User: The target is a DUF309 domain-containing protein from the Cyanobacteriota/Melainabacteria group, possibly just one domain of it: MNEKERMEEFLTGVGQFNRREFFECHETLEHLWTNDRSPERELIQGIIQIAVGYYHYLRSNRVGALKLLTRGLARVKKFQDKTMRLNIRQFALDVESNIHSIETSQVDTFPPITIPIIEVLQD

The starting binder is this nanobody: QVQLQESGGGSVQAGGSLRLSCVASGSISSIDYTDWYRQAPGKQRELVAGIRGNDRADYGDFVKGRFTISRDNAKNTVYLQMDSLKPEDTAVYYCAATTIGEGFLLKRYWGHGTQVTVSS

Modelled complex:
């Protein structure tokens, strides 16, 4: 897979995330992640984990949501802005805010959260 | 690996009821979600209902209280009770099981489907 094809597949996965197609996002990015040997492999894994975390949230699985959102956030926070053309800082802040809201809610309720968009930066 | 077998489909008149069954075998202890999907000819597959290990259920908007998902862990079976059936419910119904693998990756397994036909 050349760099153009790699970036196209990555952005396909980001688009799926932004449409809340979290299962599809994870399938697309897992395919990319499996064969990726770049330093960004860990960023891709972090986004996969966050997508699966929101999948669990939408399925009313609080434990799965918190576990995967937290693990994915830790990976994403290692990367600087513009890595793979993403606004990483804003995305990380939004995910962190969601984790806090879920953590501080009653265990038998789900707080209303705004699931973030991953902004793709223009050149 | 997880194998799924659906049963209980068939033909009914509008207003009737059917109960679908999905029996799971293989690595069943790893299943996090079991879902029913349906697909009518020429349409996209859509979620009907899902159930988690703690028996929490969710439903597609079109269900509107007509369908109930349940589980019998002793038989490794998930049921879909379908009441007040409409011709619009005519579709192939698929059971799907979702597991979380290493690295928290999801893997989904599908049954072969069972036909439900609702006559006006």
């Amino acid at each position: 897979m050349n760099e153009k094809e790699r970036m196209e597949e990555f952005l396909t996965g980001v688009g799926q995330f932004n449409r809340r197609e979290f299962f599809e996002c994870h399938e697309t990015l897992e395919h990319l992640w499996t064969n990726d040997r770049s330093p960004e492999r860990e960023l891709i894994q972090g986004i996969i984990q966050i997508a699966v975390g929101y999948y669990h949230y939408l399925r009313s699985n609080r434990v799965g949501a918190l576990k995967l959102l937290t693990r994915g956030l830790a990976r994403v926070k290692k990367f600087q802005d513009k890595t793979m053309r993403l606004n990483i800082r804003q995305f990380a802040l939004d995910v962190e805010s969601n984790i806090h809201s879920i953590e501080t809610s009653q265990v038998d309720t789900f707080p209303p959260i705004t699931i973030p968009i991953i902004e793709v930066l223009q050149d | 690996q997880v194998q799924l077998q659906e049963s209980g489909g068939g033909s009914v008149q509008a207003g009737g009821s059917l109960r679908l069954s999905c029996v799971a075998s293989g690595s069943i202890s790893s299943i996090d979600y079991t879902d029913w999907y349906r697909q009518a000819p020429g349409k996209q597959r859509e979620l009907v209902a899902g159930i988690r290990g703690n028996d929490r259920a969710d439903y597609g908007d079109f269900v509107k209280g007509r369908f109930t998902i349940s589980r019998d862990n002793a038989k490794n079976t998930v049921y879909l009770q379908m009441d007040s059936l409409k011709p619009e419910d005519t579709a192939v119904y698929y059971c799907a099981a979702t597991t979380i693998g290493e690295g928290f990756l999801l893997k989904r397994y599908w049954g072969h489907g069972t036909q439900v036909t609702v006559s006006s």

Where do the two meet?

Model: The site is mostly helical. From the binder's CDR3 loop, Leu106 rests against target Phe23, His26, Val52 and Tyr55, while binder Phe104 lies against target Lys67, Leu68 and Arg71. CDR1 and CDR2 face target Tyr55, His56, Arg59, Ser60 and Asn61. Numbering runs sequentially along each chain and follows no antibody scheme.

All structures and binding effects here are computational predictions, with no experimental measurements behind them. Each mutant is compared with the template, meaning the best design so far.

User: What does Ile51→Val/Leu105→Glu do to the starting binder?

Model: The pair is computed to be unfavorable. In the template, Ile51 in CDR2 only grazes target Arg59, while Leu105 in CDR3 lies against target His26 and Glu30. The mutant has no reliably predicted pose. A new carboxylate beside Glu30 could be repelled, but the edits come together, so neither can be blamed alone.

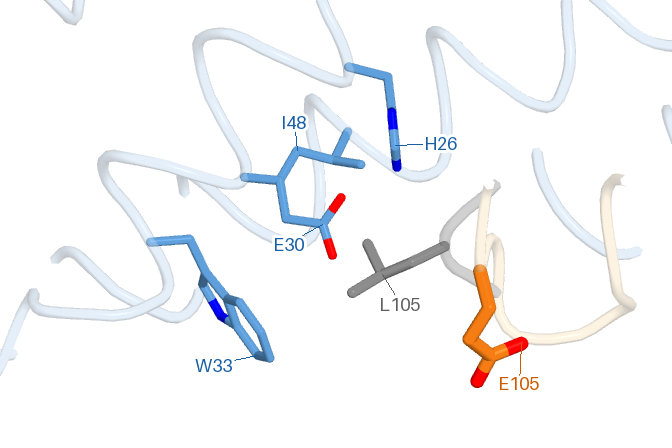
Leu105→Glu is shown with target His26, Glu30, Trp33 and Ile48, with the old side chain gray, the new one orange and target residues blue. Only one of the repeated predictions is pictured each time, with dashes for its possible hydrogen bonds; a bond that most other predictions lack is treated as absent in the text.

User: How about Leu106→Arg, in CDR3?

Model: The modelled interface deteriorates sharply. The leucine sits among target Phe23, His26, Val52 and Tyr55, and its backbone hydrogen bonds to His26. With arginine, the binder cannot be placed with confidence. This largely nonpolar patch probably has little to offer a long, charged side chain in exchange for the water it would shed.

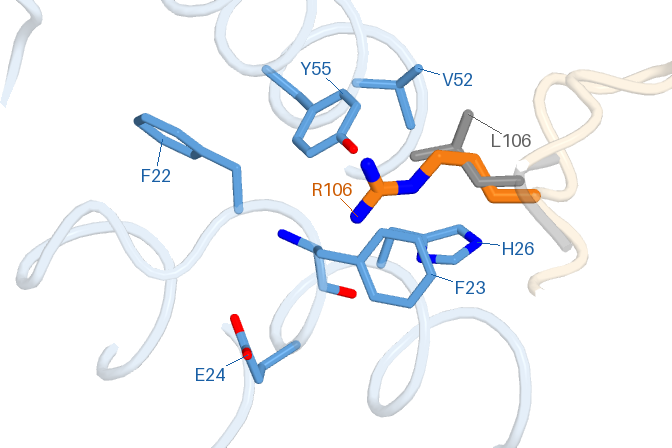
Leu106→Arg is laid onto the template's pose near target Phe23, His26, Val52 and Tyr55.

User: And Asp58→Ser, in CDR2?

Model: That mutant is far inferior by the score. The aspartate forms a salt bridge with target Arg59, and no dependable pose emerges with serine. Serine is both shorter and uncharged, so the cost could come from lost reach, lost charge or both.

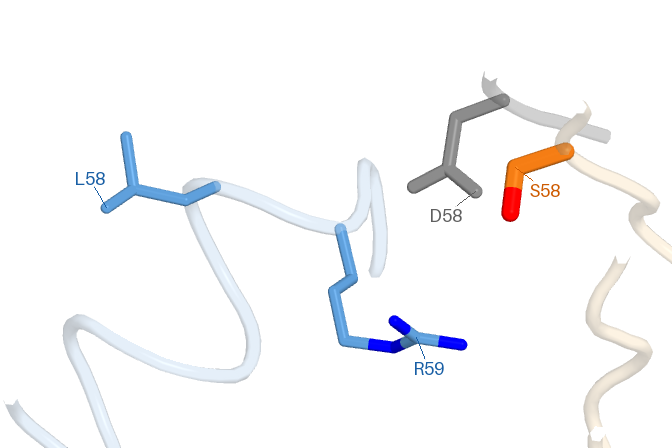
Asp58→Ser appears beside target Leu58 and Arg59.

User: What happens with Leu106→Ile?

Model: It is computed to be unfavorable. The mutant's placement is uncertain, leaving it unclear whether leucine's contacts with target Phe23, His26, Val52 and Tyr55 survive. Isoleucine is similarly hydrophobic but branches closer to the backbone, which suggests that shape matters here.

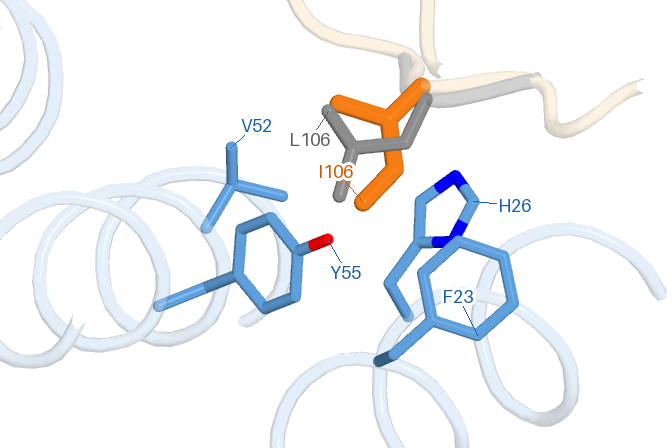
Leu106→Ile is drawn among target Phe23, His26, Val52 and Tyr55.

User: Further along CDR3, how does Arg108→Ile fare?

Model: By the score, it is much inferior. The arginine leans on target Phe23 and hydrogen bonds to target Tyr55, whereas the mutant yields no trustworthy pose. Isoleucine lacks both arginine's length and its charged tip, and either loss might matter.

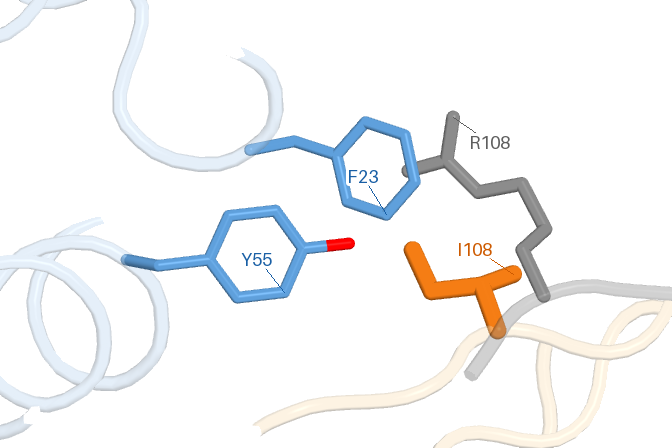
Arg108→Ile is shown next to target Phe23 and Tyr55.

User: And Arg108→Tyr at the same position?

Model: This edit is computed to be strongly unfavorable. Tyrosine could in principle stack and hydrogen bond, but there is no reliable pose to show it taking over the contacts with target Phe23 and Tyr55. Both replacements hint that arginine's flexible reach or charge is useful. The starting design remains the template.

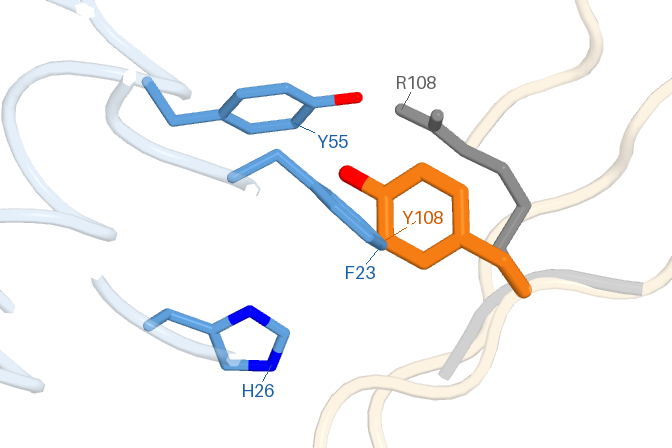
Arg108→Tyr is overlaid on the template's pose with target Phe23, His26 and Tyr55.

User: What about Asp32→Ile, in CDR1?

Model: The modelled interface improves, and this mutant becomes the template. The aspartate has no consistent partner on the target. Isoleucine just brushes target His56, while binder Ile100 loses its packing against that residue. These contacts do not readily explain the gain, though removing an unpaired charge near the interface may help.

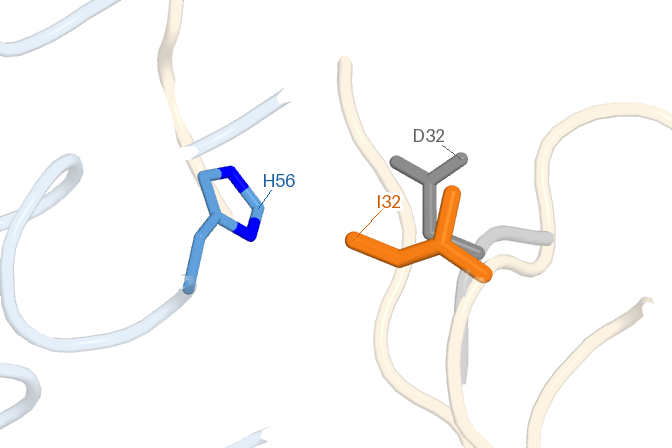
Asp32→Ile is drawn with target His56.

User: With Ile32 in place, what does Arg52→His do in CDR2?

Model: It is about level by the score, so the template keeps Arg52. Arginine hydrogen bonds to the backbone of target Ser60 and rests against target Asn61. Histidine bonds to the backbone of target Arg59 instead. One way of holding this stretch of backbone seems to substitute for another.

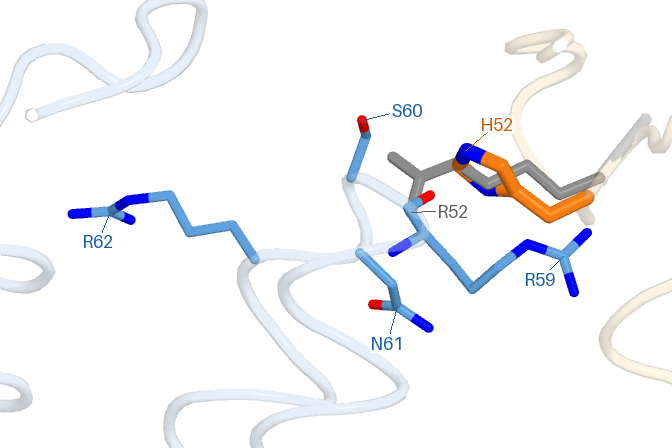
Arg52→His appears with target Arg59, Ser60, Asn61 and Arg62.

User: How does Asp35→Glu, in CDR1, compare?

Model: The modelled interface deteriorates greatly. Binder Asp35 makes a salt bridge with target Arg59, and the glutamate mutant has no well-defined placement. Because the charge is unchanged, geometry is the likely problem: an extra methylene may push the carboxylate out of position or crowd its neighbors.

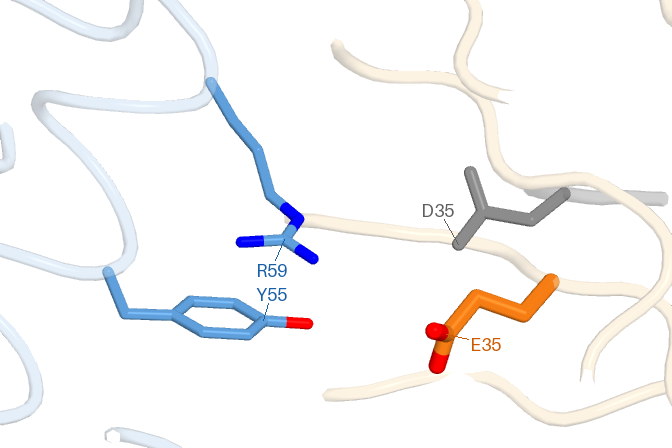
Asp35→Glu is shown beside target Tyr55 and Arg59.

User: What does Leu106→Arg give on the Ile32 template?

Model: It is again far inferior by the score. Leucine here contacts target Phe23, Val52 and Tyr55 and keeps its backbone hydrogen bond to target His26, while arginine leaves the pose unresolved. The CDR1 edit apparently does nothing to make this patch accept a charge.

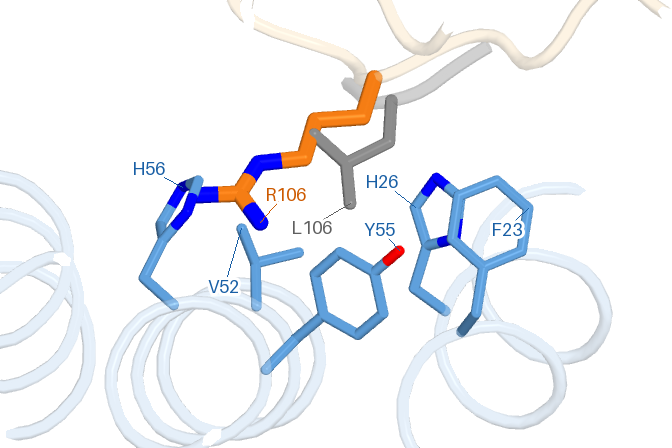
Leu106→Arg is superimposed on the template's pose among target Phe23, His26, Val52, Tyr55 and His56.

User: And Tyr33→Ala, in CDR1?

Model: That is computed to be highly unfavorable. The binder's tyrosine packs against target Tyr55, His56 and Arg59 and hydrogen bonds to target His56 and Asn61. The mutant cannot be positioned reliably. Alanine removes ring and hydroxyl together, probably sacrificing both a broad packing surface and polar anchoring.

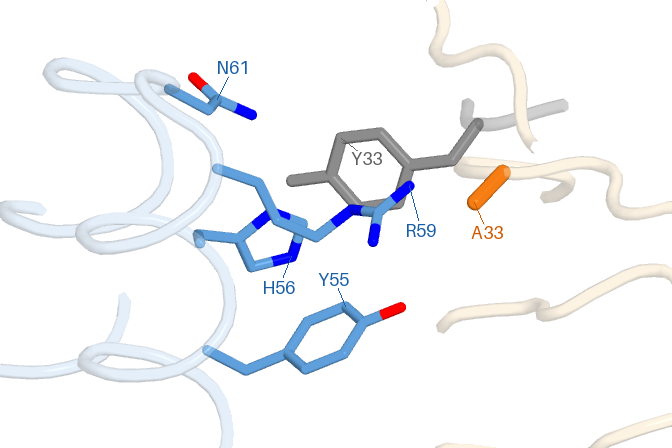
Tyr33→Ala is drawn with target Tyr55, His56, Arg59 and Asn61.

User: Near the start of CDR3, what comes of Thr98→Ile?

Model: The mutant is superior by the score, so Ile98 joins Ile32 in the template. Threonine only skims target Phe23 and Tyr55, whereas isoleucine packs against both. A larger, nonpolar side chain with the same branching near the backbone plausibly suits these rings. Binder Arg108 loses its hydrogen bond to target Tyr55, suggesting that this bond alone does not explain the earlier preference for arginine.

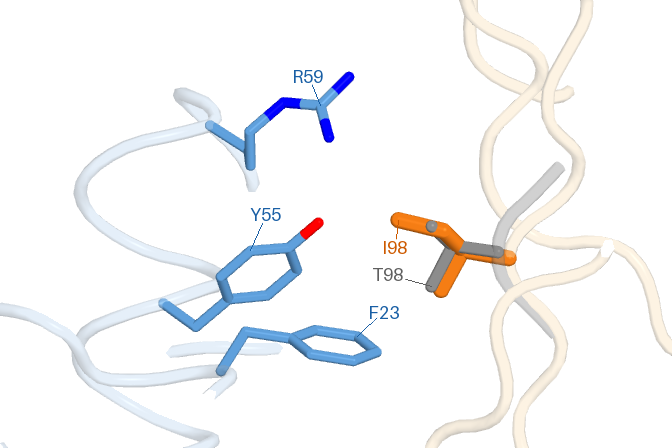
Thr98→Ile appears near target Phe23, Tyr55 and Arg59.

User: What is the effect of Lys107→Arg, also in CDR3?

Model: It is computed to be favorable and is carried forward. Lysine makes only glancing contact with target Phe23, but arginine forms a salt bridge with target Glu30. Its broad guanidinium group is well suited to pairing with a carboxylate. Binder Phe104 also leaves target Leu68 and gains contact with target Trp33, so a shift in the loop may contribute.

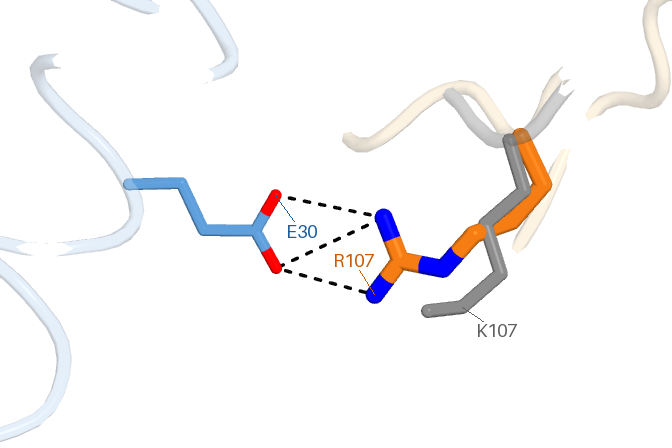
Lys107→Arg is shown with target Glu30.

User: How does Leu106→Ile behave now that Ile98 and Arg107 are present?

Model: The modelled interface deteriorates, and leucine stays. This time isoleucine has the same partners as leucine, target Phe23, His26, Val52 and Tyr55, and retains the backbone hydrogen bond to His26. The contacts therefore do not explain the difference, which may lie in finer fit or backbone preference.

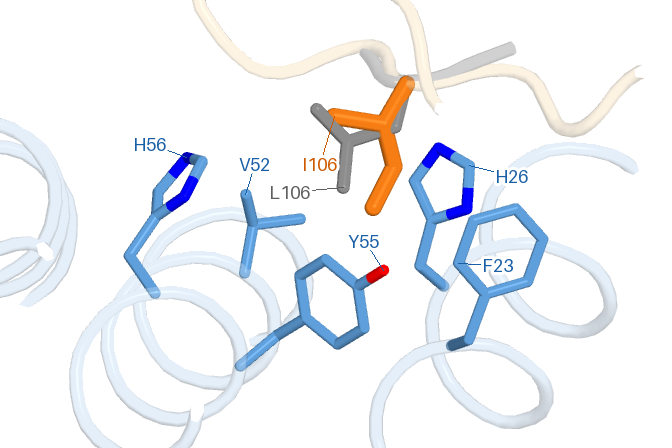
Leu106→Ile is drawn against target Phe23, His26, Val52, Tyr55 and His56.

User: Back in CDR2, what about Asp58→Asn?

Model: It is computed to be roughly neutral and is not adopted. In this template the aspartate hardly reaches target Arg59, and the same holds for asparagine. Unlike serine, asparagine preserves aspartate's size, so shape may matter more than charge. However, the serine edit is made on a template with the salt bridge intact, so the comparison is imperfect.

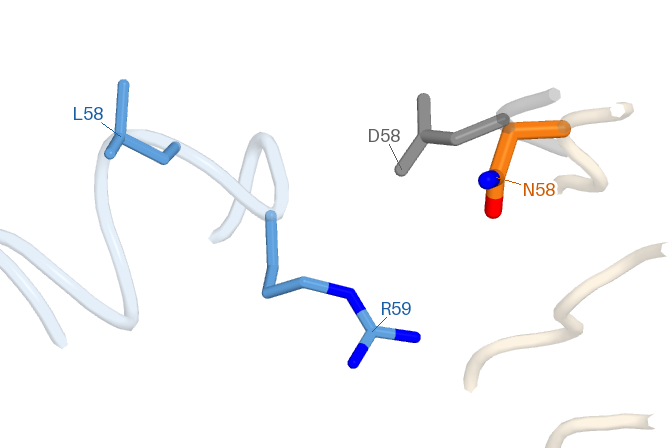
Asp58→Asn appears next to target Leu58 and Arg59.

User: And Arg107→Tyr?

Model: This mutant is inferior by the score, so Arg107 remains. The salt bridge with target Glu30 gives way to faint contacts with target Phe23 and Glu30. The neutral ring seems to gain too little packing to repay the lost charge pair.

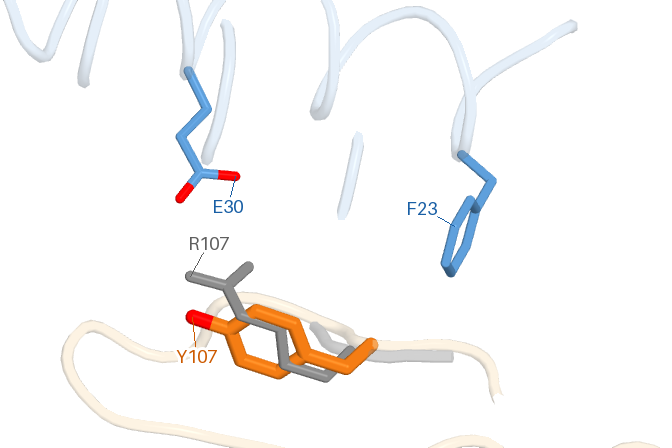
Arg107→Tyr is shown with target Phe23 and Glu30.

User: What does Arg52→Asn/Gly53→Arg do in CDR2?

Model: The modelled interface improves, and both edits enter the template. Binder Arg52 by now only grazes target Arg59 and Ser60, while Asn52 hydrogen bonds to the backbone of each. Binder position 53 has no persistent target contact as either glycine or arginine. The short amide may fit this backbone well, but Arg53 could also influence the loop's shape, so the credit belongs to the pair.

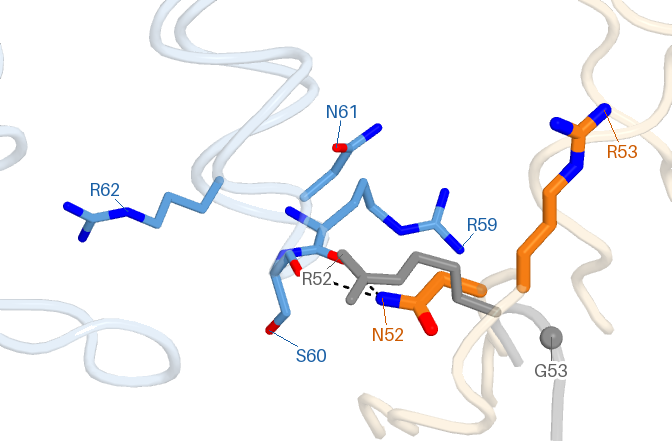
Arg52→Asn/Gly53→Arg is drawn with target Arg59, Ser60, Asn61 and Arg62.

User: Which design is best overall?

Model: It carries Asp32→Ile/Arg52→Asn/Gly53→Arg/Thr98→Ile/Lys107→Arg. It is far superior to the start by the score, and its interface is predicted with confidence.

Its sequence is: QVQLQESGGGSVQAGGSLRLSCVASGSISSIIYTDWYRQAPGKQRELVAGINRNDRADYGDFVKGRFTISRDNAKNTVYLQMDSLKPEDTAVYYCAAITIGEGFLLRRYWGHGTQVTVSS

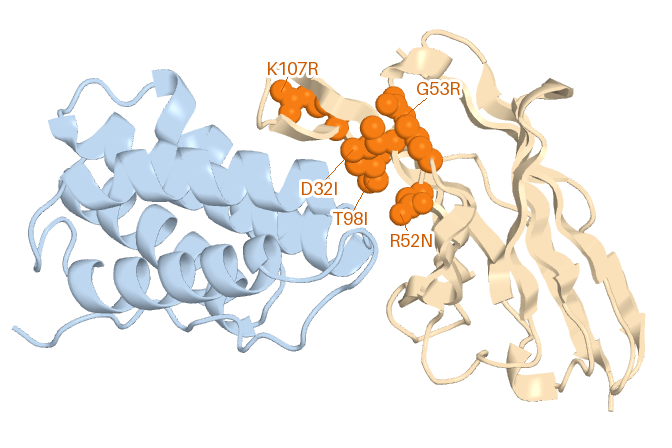
The whole final complex shows the target in pale blue and the binder in pale orange, with side chains that differ from the start as orange spheres.

User: What does this target want from a binder?

Model: The predictions favor well-fitted nonpolar side chains around target Phe23, Val52 and Tyr55, with leucine at binder position 106 and isoleucine at 98. Beside them, they favor arginine at 107 to pair with target Glu30, and arginine at 108 to lie against target Phe23. Binder Phe104 ends up against target Trp33, Gln45, Ile48 and Gln49, though no edit tests it.

Around target Arg59, they favor binder Tyr33 for packing and hydrogen bonds, and the short Asp35 for a salt bridge. Binder Asp58 also pairs with that arginine in the final model, although asparagine is tolerated on an earlier template. Binder Asn52, which bonds to the target backbone, is favored together with Arg53, and Ile32 is preferred to aspartate despite little contact.

In the binder, the predictions argue against arginine or isoleucine at 106, isoleucine or tyrosine at 108, tyrosine at 107, alanine at 33, glutamate at 35, serine at 58, and Val51 combined with Glu105. At positions 35 and 106, even a close chemical relative is computed to be unfavorable, so length and branching deserve as much attention as charge and hydrophobicity.